Researcher: The target is a phosphoesterase from Chloroflexota.

Target sequence: MANIMTTLGVLADTHIPDRVTQLNPRVLEIFKQAEVNAILHAGDVSIPRVLDELGQVAPVHAVQGNRDIFYLRQLPLRIELTFEGVTLGMAHGHGTFSRYMVDKIQRAIQGRLVESYLTRMLQTFPDVSVIVFGHLHVPCNFLLDGKLIFNPGSTGYPWPRNAPGTVGLLYLEQGKAPQGEIITLG

Starting minibinder: MPKVDLDDEEQREGMTMRVLDDIDDGDFERLVMMVVDVYENGASGEKYRNILRLLKELMRENGYDNDLLAEIIVANLFKYTRLVLRAMRQ

Folding the sequences together gives this model.
């Protein structure tokens, strides 16, 4: 039997229409050319139209980011999915309101504490092989103890603001380590 | 801009996070350090008014004009800055 590989399109922090008015057309081009089996949106959408547009390419799984309370309140705060026996956890990463406030103030007083986001995500998803998150607007693609830690960055509102927008692809195959790719949008 | 119901806790918290994300990091650091000054060097009505005035100005620069929301955000800045400062004392 042929090996089955699932390819996932991954994006986050689209901020439409809050920061940009439309999705960069290269996003759909990339996902179509990669023949993605599903699309993961890691939060901060911010309106249903974005998810509808992505849904024309492949089934969409989305989580609620901190900006999604007004138009997408029904989205789950976190999800776990399984593709080809590979379990993936996804959450935006902003945490509870109190965690958001503590993190933001602590950063202002002591400087950036990126490790707290990673620690929280690891605690949220102890038994998955892939963790997908957003919120930071900075792409991230590395292995930690065999677990893939993946942030696709922001499509249209990256940090720093002069960096290119990004999306991600995830490649999942039973019995193999998950692999991720960050693609710049130009 | 979404309409917000400030009696709804989830909407109040969501709008607070949206406002604070939109404020420049340097300006937010300035706000926090003004609150730190209150806890470390003593409170006064003038210090509170200066913090609220700066926040309202920053909110307006980012398209927010809601005095009640500004007061709610200042209250949260005081509440959580106190928690962070206490945690730092170990």
């Amino acid at each position: 039997m042929a090996n089955i590989m699932t390819t996932l399109g991954v994006l986050a922090d689209t901020h439409i229409p809050d920061r940009v008015t439309q999705l960069n057309p290269r996003v759909l081009e990339i996902f179509k050319q990669a023949e993605v089996n599903a699309i993961l949106h890691a939060g901060d959408v911010s309106i249903p139209r974005v998810l509808d547009e992505l849904g024309q390419v492949a089934p969409v799984h989305a989580v609620q980011g901190n900006r999604d309370i007004f138009y997408l309140r029904q989205l789950p705060l976190r999800i776990e999915l399984t593709f080809e026996g590979v379990t993936l956890g996804m959450a935006h990463g902003h945490g509870t309101f109190s965690r958001y406030m503590v993190d933001k103030i602590q950063r202002a007083i002591q400087g950036r504490l990126v490790e707290s986001y990673l620690t929280r995500m690891l605690q949220t998803f102890p038994d998955v092989s892939v963790i997908v998150f957003g919120h930071l607007h900075v792409p991230c693609n590395f292995l930690l103890d065999g677990k893939l830690i993946f942030n696709p960055g922001s499509t249209g509102y990256p940090w720093p603001r002069n960096a290119p927008g990004t999306v991600g692809l995830l490649y999942l195959e039973q019995g193999k380590a998950p692999q991720g790719e960050i693609i710049t949008l130009g | 801009m979404p309409k917000v119901d400030l009696d709804d806790e989830e909407q109040r918290e969501g709008m607070t996070m949206r406002v604070l994300d939109d404020i420049d990091d340097g300006d937010f650091e300035r706000l926090v350090m003004m609150v730190v000054d209150v806890y470390e060097n003593g409170a006064s009505g003038e210090k509170y008014r200066n913090i609220l005035r700066l926040l309202k100005e920053l909110m307006r620069e980012n398209g927010y004009d809601n005095d009640l929301l500004a007061e709610i955000i200042v209250a949260n800045l005081f509440k959580y800055t106190r928690l962070v400062l206490r945690a730092m004392r170990q």

Modeller: Every structure and every judgement about binding here comes from prediction, with no measurement behind it.

Researcher: What does R18W do in the binder's first helix?

Modeller: It makes no appreciable difference in silico. The binder's Arg18 forms a salt bridge with the target's Asp18 but sits near the like-charged Arg67. Tryptophan lies against both and Phe70, with a backbone hydrogen bond to Arg67. Losing an attraction along with a repulsion may even out.

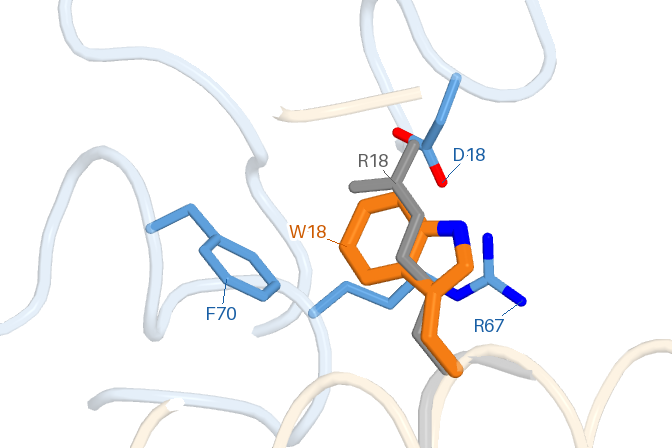
R18W beside Asp18, Arg67 and Phe70, with the old side chain gray, the new one orange and target residues blue. In every panel, a dashed line is a polar contact in that particular model; the text follows the consensus of the predictions, so the two can differ.

Researcher: And E10L, earlier in that helix?

Modeller: The modelled interface holds level. Leucine keeps glutamate's contact with the target's Ile69 but gives up the salt bridge to Arg73, suggesting that this bridge is dispensable.

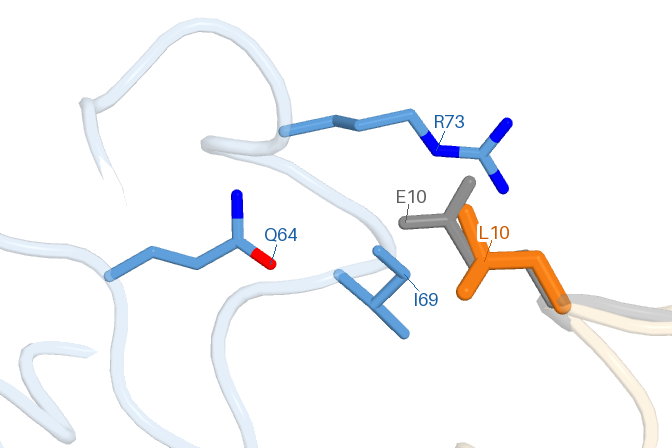
E10L with the target's Gln64, Ile69 and Arg73.

Researcher: What about E29R/N76D?

Modeller: The pair performs much like the working design, still the starting sequence. In the binder's second helix, Arg29 stays against the target's Ala108 and adds a hydrogen bond to its backbone. In the fourth, Asp76 meets the target's Phe97 as asparagine does. An extra hydrogen bond need not bring a gain.

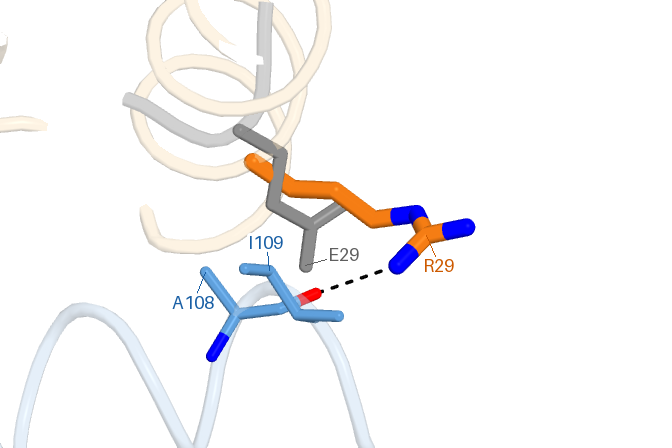
E29R near the target's Ala108 and Ile109.

Researcher: How does G14E/R18Y/N76Y fare?

Modeller: About the same in silico. Where Gly14 only grazes the target, glutamate reaches Ile69 and pairs with Arg73, while the binder's Glu10 loses that partner. Tyr18 rests against the target's Arg67, Ile69 and Phe70, but the binder's Gln11 leaves Phe70. Tyr76 keeps the Phe97 contact. The gains seem to displace existing interactions.

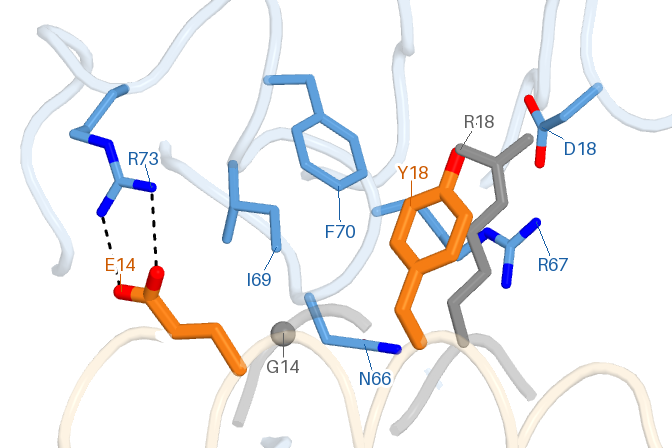
R18Y and G14E among the target's Asp18, Asn66, Arg67, Ile69, Phe70 and Arg73.

Researcher: What happens with P2R/L77R?

Modeller: The prediction hardly moves. In the binder's opening loop, Arg2 lies against the target's Phe70 and Tyr71, just as proline does. Position 77, in the fourth helix, only skims the target's Met101 and Ile105 with either side chain, which may be why a charge is tolerated.

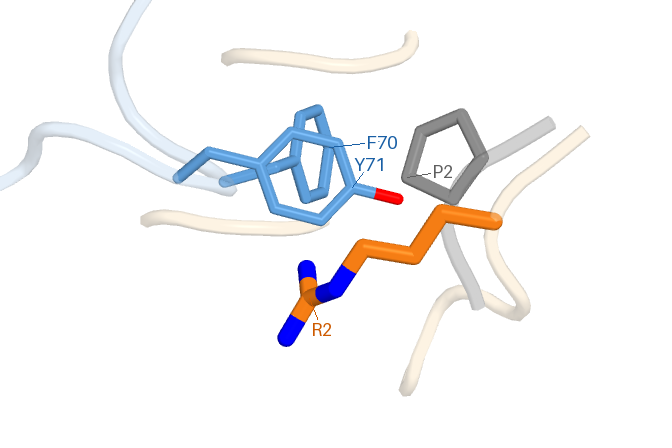
P2R beside the target's Phe70 and Tyr71.

Researcher: And R18F?

Modeller: It matches the working design in silico. Phenylalanine touches the target's Arg67 and makes a backbone hydrogen bond to it, while the Asp18 salt bridge and the charge repulsion both go.

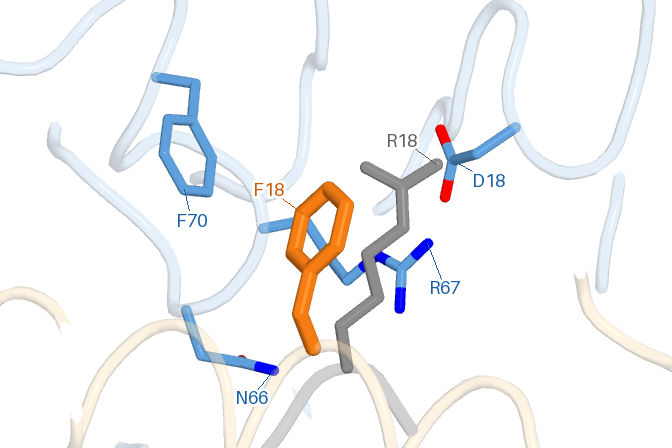
R18F with the target's Asp18, Asn66, Arg67 and Phe70.

Researcher: R18K/N76M keeps a positive charge at 18. What follows?

Modeller: The modelled interface neither improves nor deteriorates. Lysine remains near the target's Arg67 without bridging to Asp18, and Met76 keeps the Phe97 contact. Repulsion without the bridge carries no visible cost, so neither interaction seems decisive.

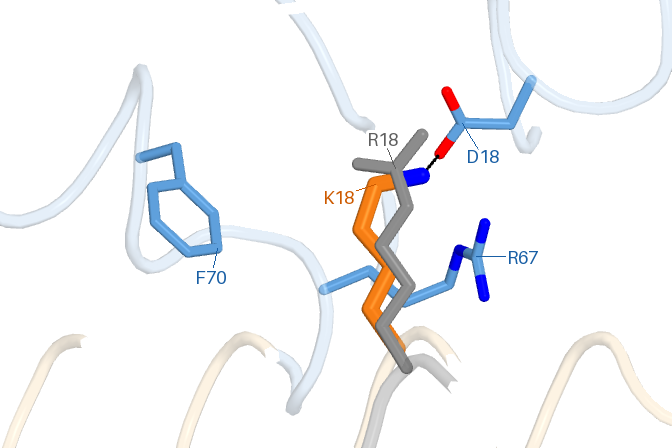
R18K near the target's Asp18, Arg67 and Phe70.

Researcher: What of E10D/E13D/L85I?

Modeller: The outcome is essentially unchanged. The shorter Asp10 still touches the target's Ile69 and Arg73 but loses the salt bridge, and Asp13 stays against Phe97. In the binder's fourth helix, Ile85 gives up leucine's marginal contact with the target's Ile109.

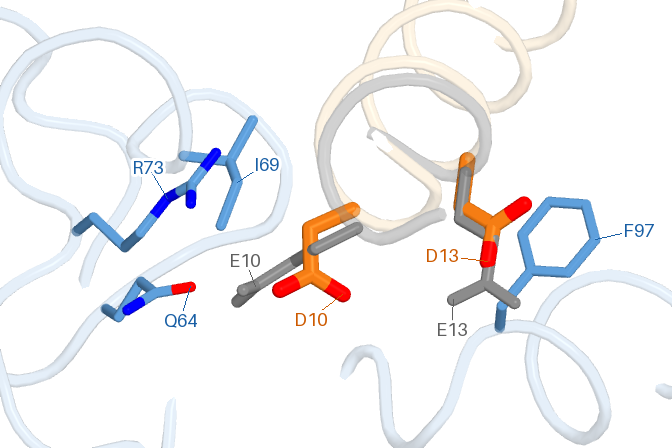
E10D and E13D with the target's Gln64, Ile69, Arg73 and Phe97.

Researcher: How about V4T/R18N?

Modeller: It runs even with the working design. The more polar Thr4 loosens valine's contact with the target's Phe70. Asn18 loses the salt bridge but keeps touching Arg67, adding the backbone hydrogen bond that the aromatic residues also make.

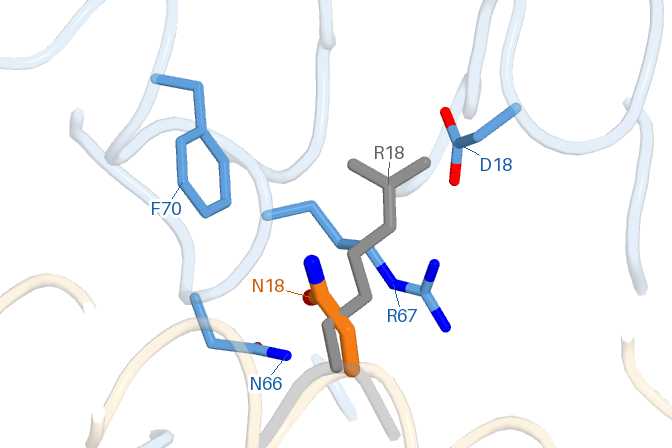
R18N with the target's Asp18, Asn66, Arg67 and Phe70.

Researcher: What does P2S/D21Y/D22W give?

Modeller: It underperforms in silico. In the binder's first helix, Asp21 hydrogen-bonds to the target's Asn66 and Tyr100, and Asp22 forms salt bridges with Arg19 and Arg67. Tyr21 merely brushes Tyr100, Trp22 finds no stable partner, and Ser2 lets go of Phe70 and Tyr71. Small acids probably suit this polar, arginine-rich patch better than bulky rings, though the trial cannot apportion blame. The substitutions are dropped.

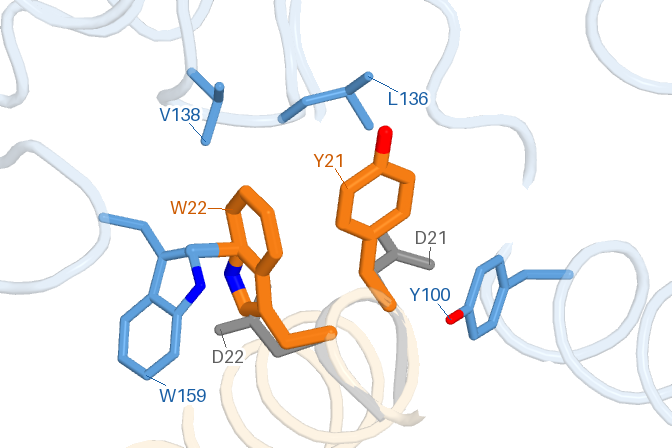
D21Y and D22W, with the old binder laid onto the new pose, and the target's Tyr100, Leu136, Val138 and Trp159.

Researcher: And E10Q/R18Y/E29R?

Modeller: No real change is predicted. Gln10 loses the target's Arg73 and scarcely reaches Ile69. Tyr18 settles against Arg67 and Phe70, and Arg29 again hydrogen-bonds to the backbone of Ala108.

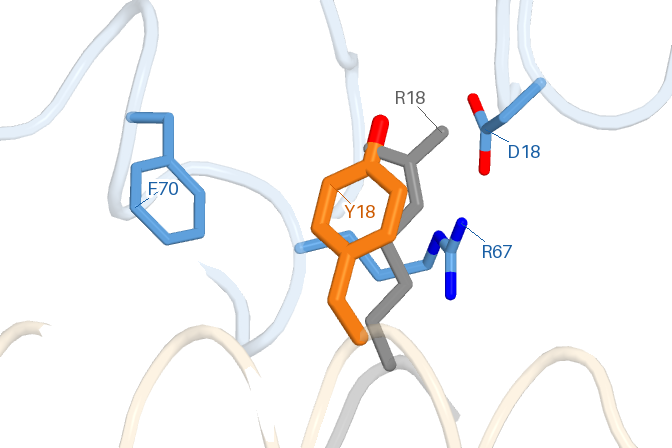
R18Y beside the target's Asp18, Arg67 and Phe70.

Researcher: What about E13N alone?

Modeller: The modelled interface is on a par with the working design's. Asparagine touches the target's Phe97 as glutamate and aspartate do, so the contact apparently needs no charge.

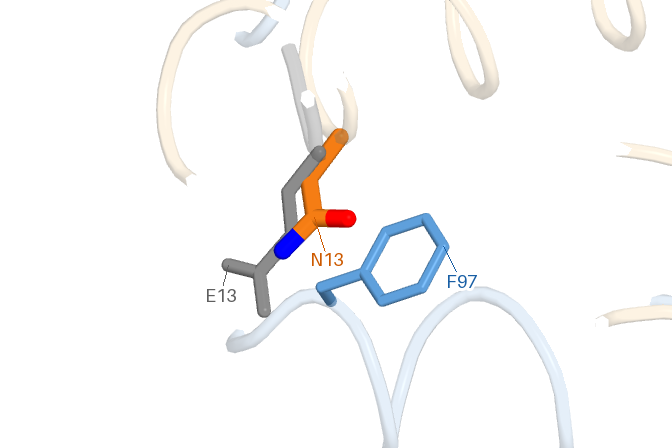
E13N next to the target's Phe97.

Researcher: F28Y adds a hydroxyl in the second helix. How does it do?

Modeller: It outperforms in silico and becomes the working design. Phe28 lies against the target's Lys104, Ile105 and Ala108, and tyrosine keeps Lys104 and Ala108. Elsewhere, the binder's Asp21 gains a salt bridge to Lys104 and its Thr81 meets Ile105. The gain belongs to this substitution, perhaps because a polar-tipped ring suits the lysine's surroundings and lets neighbours settle differently.

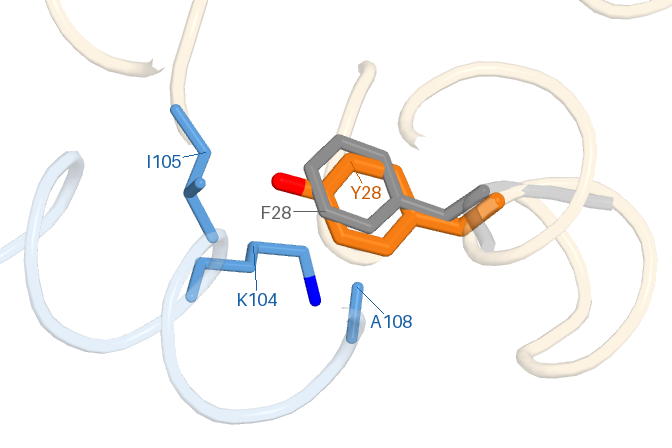
F28Y with the target's Lys104, Ile105 and Ala108.

Researcher: What does D8G/T16N/R18Q do on that background?

Modeller: It brings no discernible change. Gly8 gives up a now faint loop contact with the target's Arg73, and Asn16 takes over threonine's contact with Phe97. Gln18 sheds both charge interactions and rests against Arg67. None is carried forward.

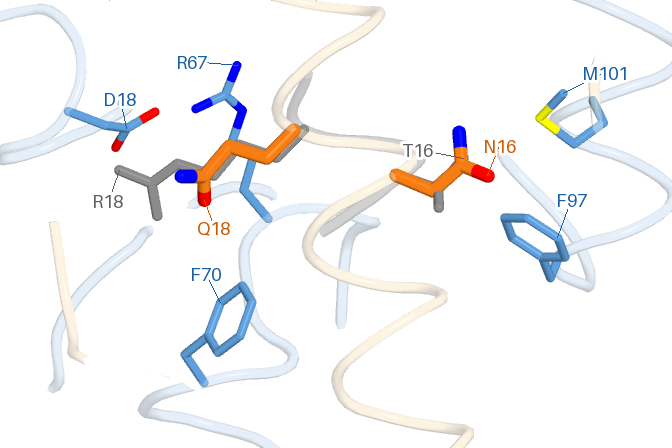
R18Q and T16N with the target's Asp18, Arg67, Phe70, Phe97 and Met101.

Researcher: And E10P/R18W/V84I?

Modeller: The modelled interface improves, and all three enter the working design. Pro10 touches the target's Ile69 and Arg73 without the salt bridge. Trp18 covers Asp18, Arg67 and Phe70 and hydrogen-bonds to the backbone of Arg67. In the fourth helix, Ile84 meets the target's Val102, Ile105 and Gln106 as valine does, possibly filling the space better. R18W alone is neutral on the starting sequence, so its broad contact cannot simply be given the credit.

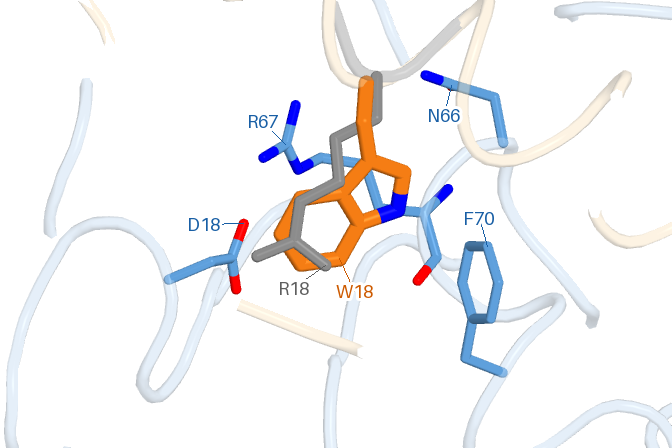
R18W with the target's Asp18, Asn66, Arg67 and Phe70.

Researcher: How does Q11E/M33R compare?

Modeller: It outperforms the working design in silico and replaces it. Glu11 keeps glutamine's contact with the target's Phe70, while Arg33, in the second helix, loses methionine's slight touch on Ile109. These contacts don't explain the gain, although an acid near the target's Arg73 could help.

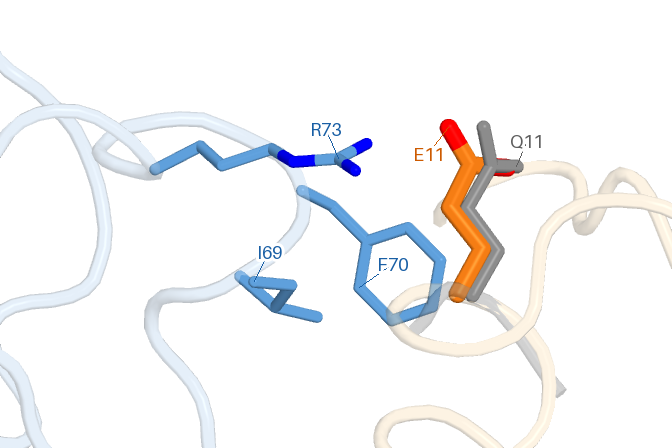
Q11E near the target's Ile69, Phe70 and Arg73.

Researcher: What happens with L77Y/Y80D/L85E in the fourth helix?

Modeller: The modelled interface deteriorates sharply, and the binder can no longer be placed reliably. In the working design, which stays, Leu77 touches the target's Ile105, Tyr80 covers Ser98 and Met101, and Leu85 skims Ile109. Swapping a ring and a leucine for acids beside this largely hydrophobic helix is a plausible cause, but no substitution is isolated.

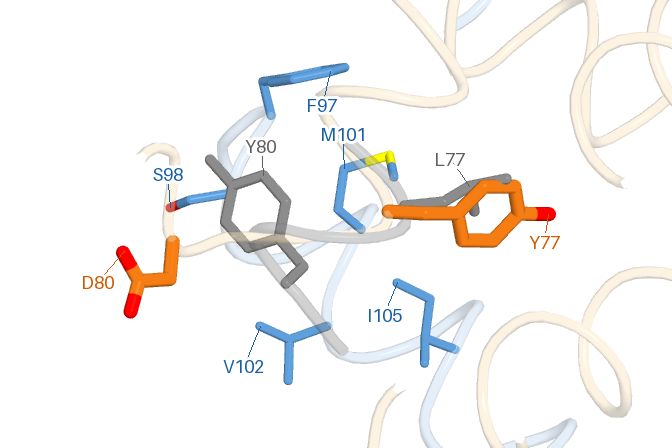
Y80D and L77Y, with the variant laid onto the earlier pose, and the target's Phe97, Ser98, Met101, Val102 and Ile105.

Researcher: And P10V/N76Y/I84L?

Modeller: This set outperforms in silico and is kept. Tyr76 extends asparagine's contact with the target's Phe97 to Met101. Leu84 keeps Val102 and Ile105 but leaves Gln106. Val10 is looser against Ile69 and Arg73 than proline, and the binder's Glu11 pairs with Arg73 in place of its Asp8. The binder's Asp21 also loses its bridge to Lys104. Better hydrophobic coverage may help, but N76Y also appears in a neutral trial, so the credit stays with the combination.

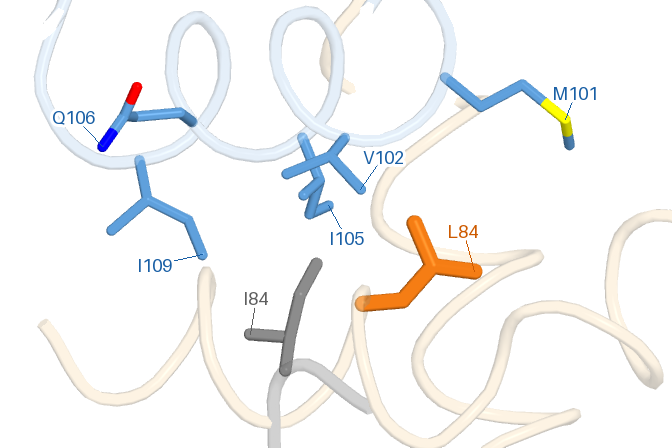
I84L with the target's Met101, Val102, Ile105, Gln106 and Ile109.

Researcher: Which design is best overall?

Modeller: That last one, which far outperforms the start in silico and has a confidently predicted interface. Relative to the start, it carries E10V/Q11E/R18W/F28Y/M33R/N76Y/V84L.

Final sequence: MPKVDLDDEVEREGMTMWVLDDIDDGDYERLVRMVVDVYENGASGEKYRNILRLLKELMRENGYDNDLLAEIIVAYLFKYTRLLLRAMRQ

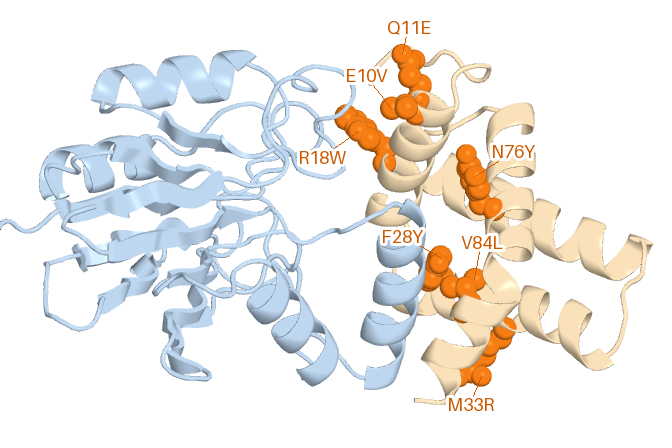
The final complex, with the target pale blue, the binder pale orange and side chains that differ from the start as orange spheres.

Researcher: So what does this target want from a binder?

Modeller: The predictions favor hydrophobic and aromatic cover along the target's helix from Phe97 to Ile109, supplied by the binder's Met17, Leu20, Val32, Tyr76, Leu77, Tyr80, Leu84 and Met88. Tyrosine is preferred over phenylalanine at binder position 28, and in the final model it lies against the target's Lys104 and Ile105 and hydrogen-bonds to the backbone of Met101.

On the target's loops, the models favor small acids at binder positions 21 and 22, facing Asn66, Arg19 and Arg67. The binder's Pro2, Val4, Met15 and Trp18 gather around Phe70, and its Glu11 pairs with Arg73. Binder positions 10, 13 and 18 accept varied side chains, and merely adding a contact often changes nothing.

The predictions argue against replacing those small acids with bulky rings, or putting acids on the fourth helix at 80 and 85, though both warnings rest on combined substitutions.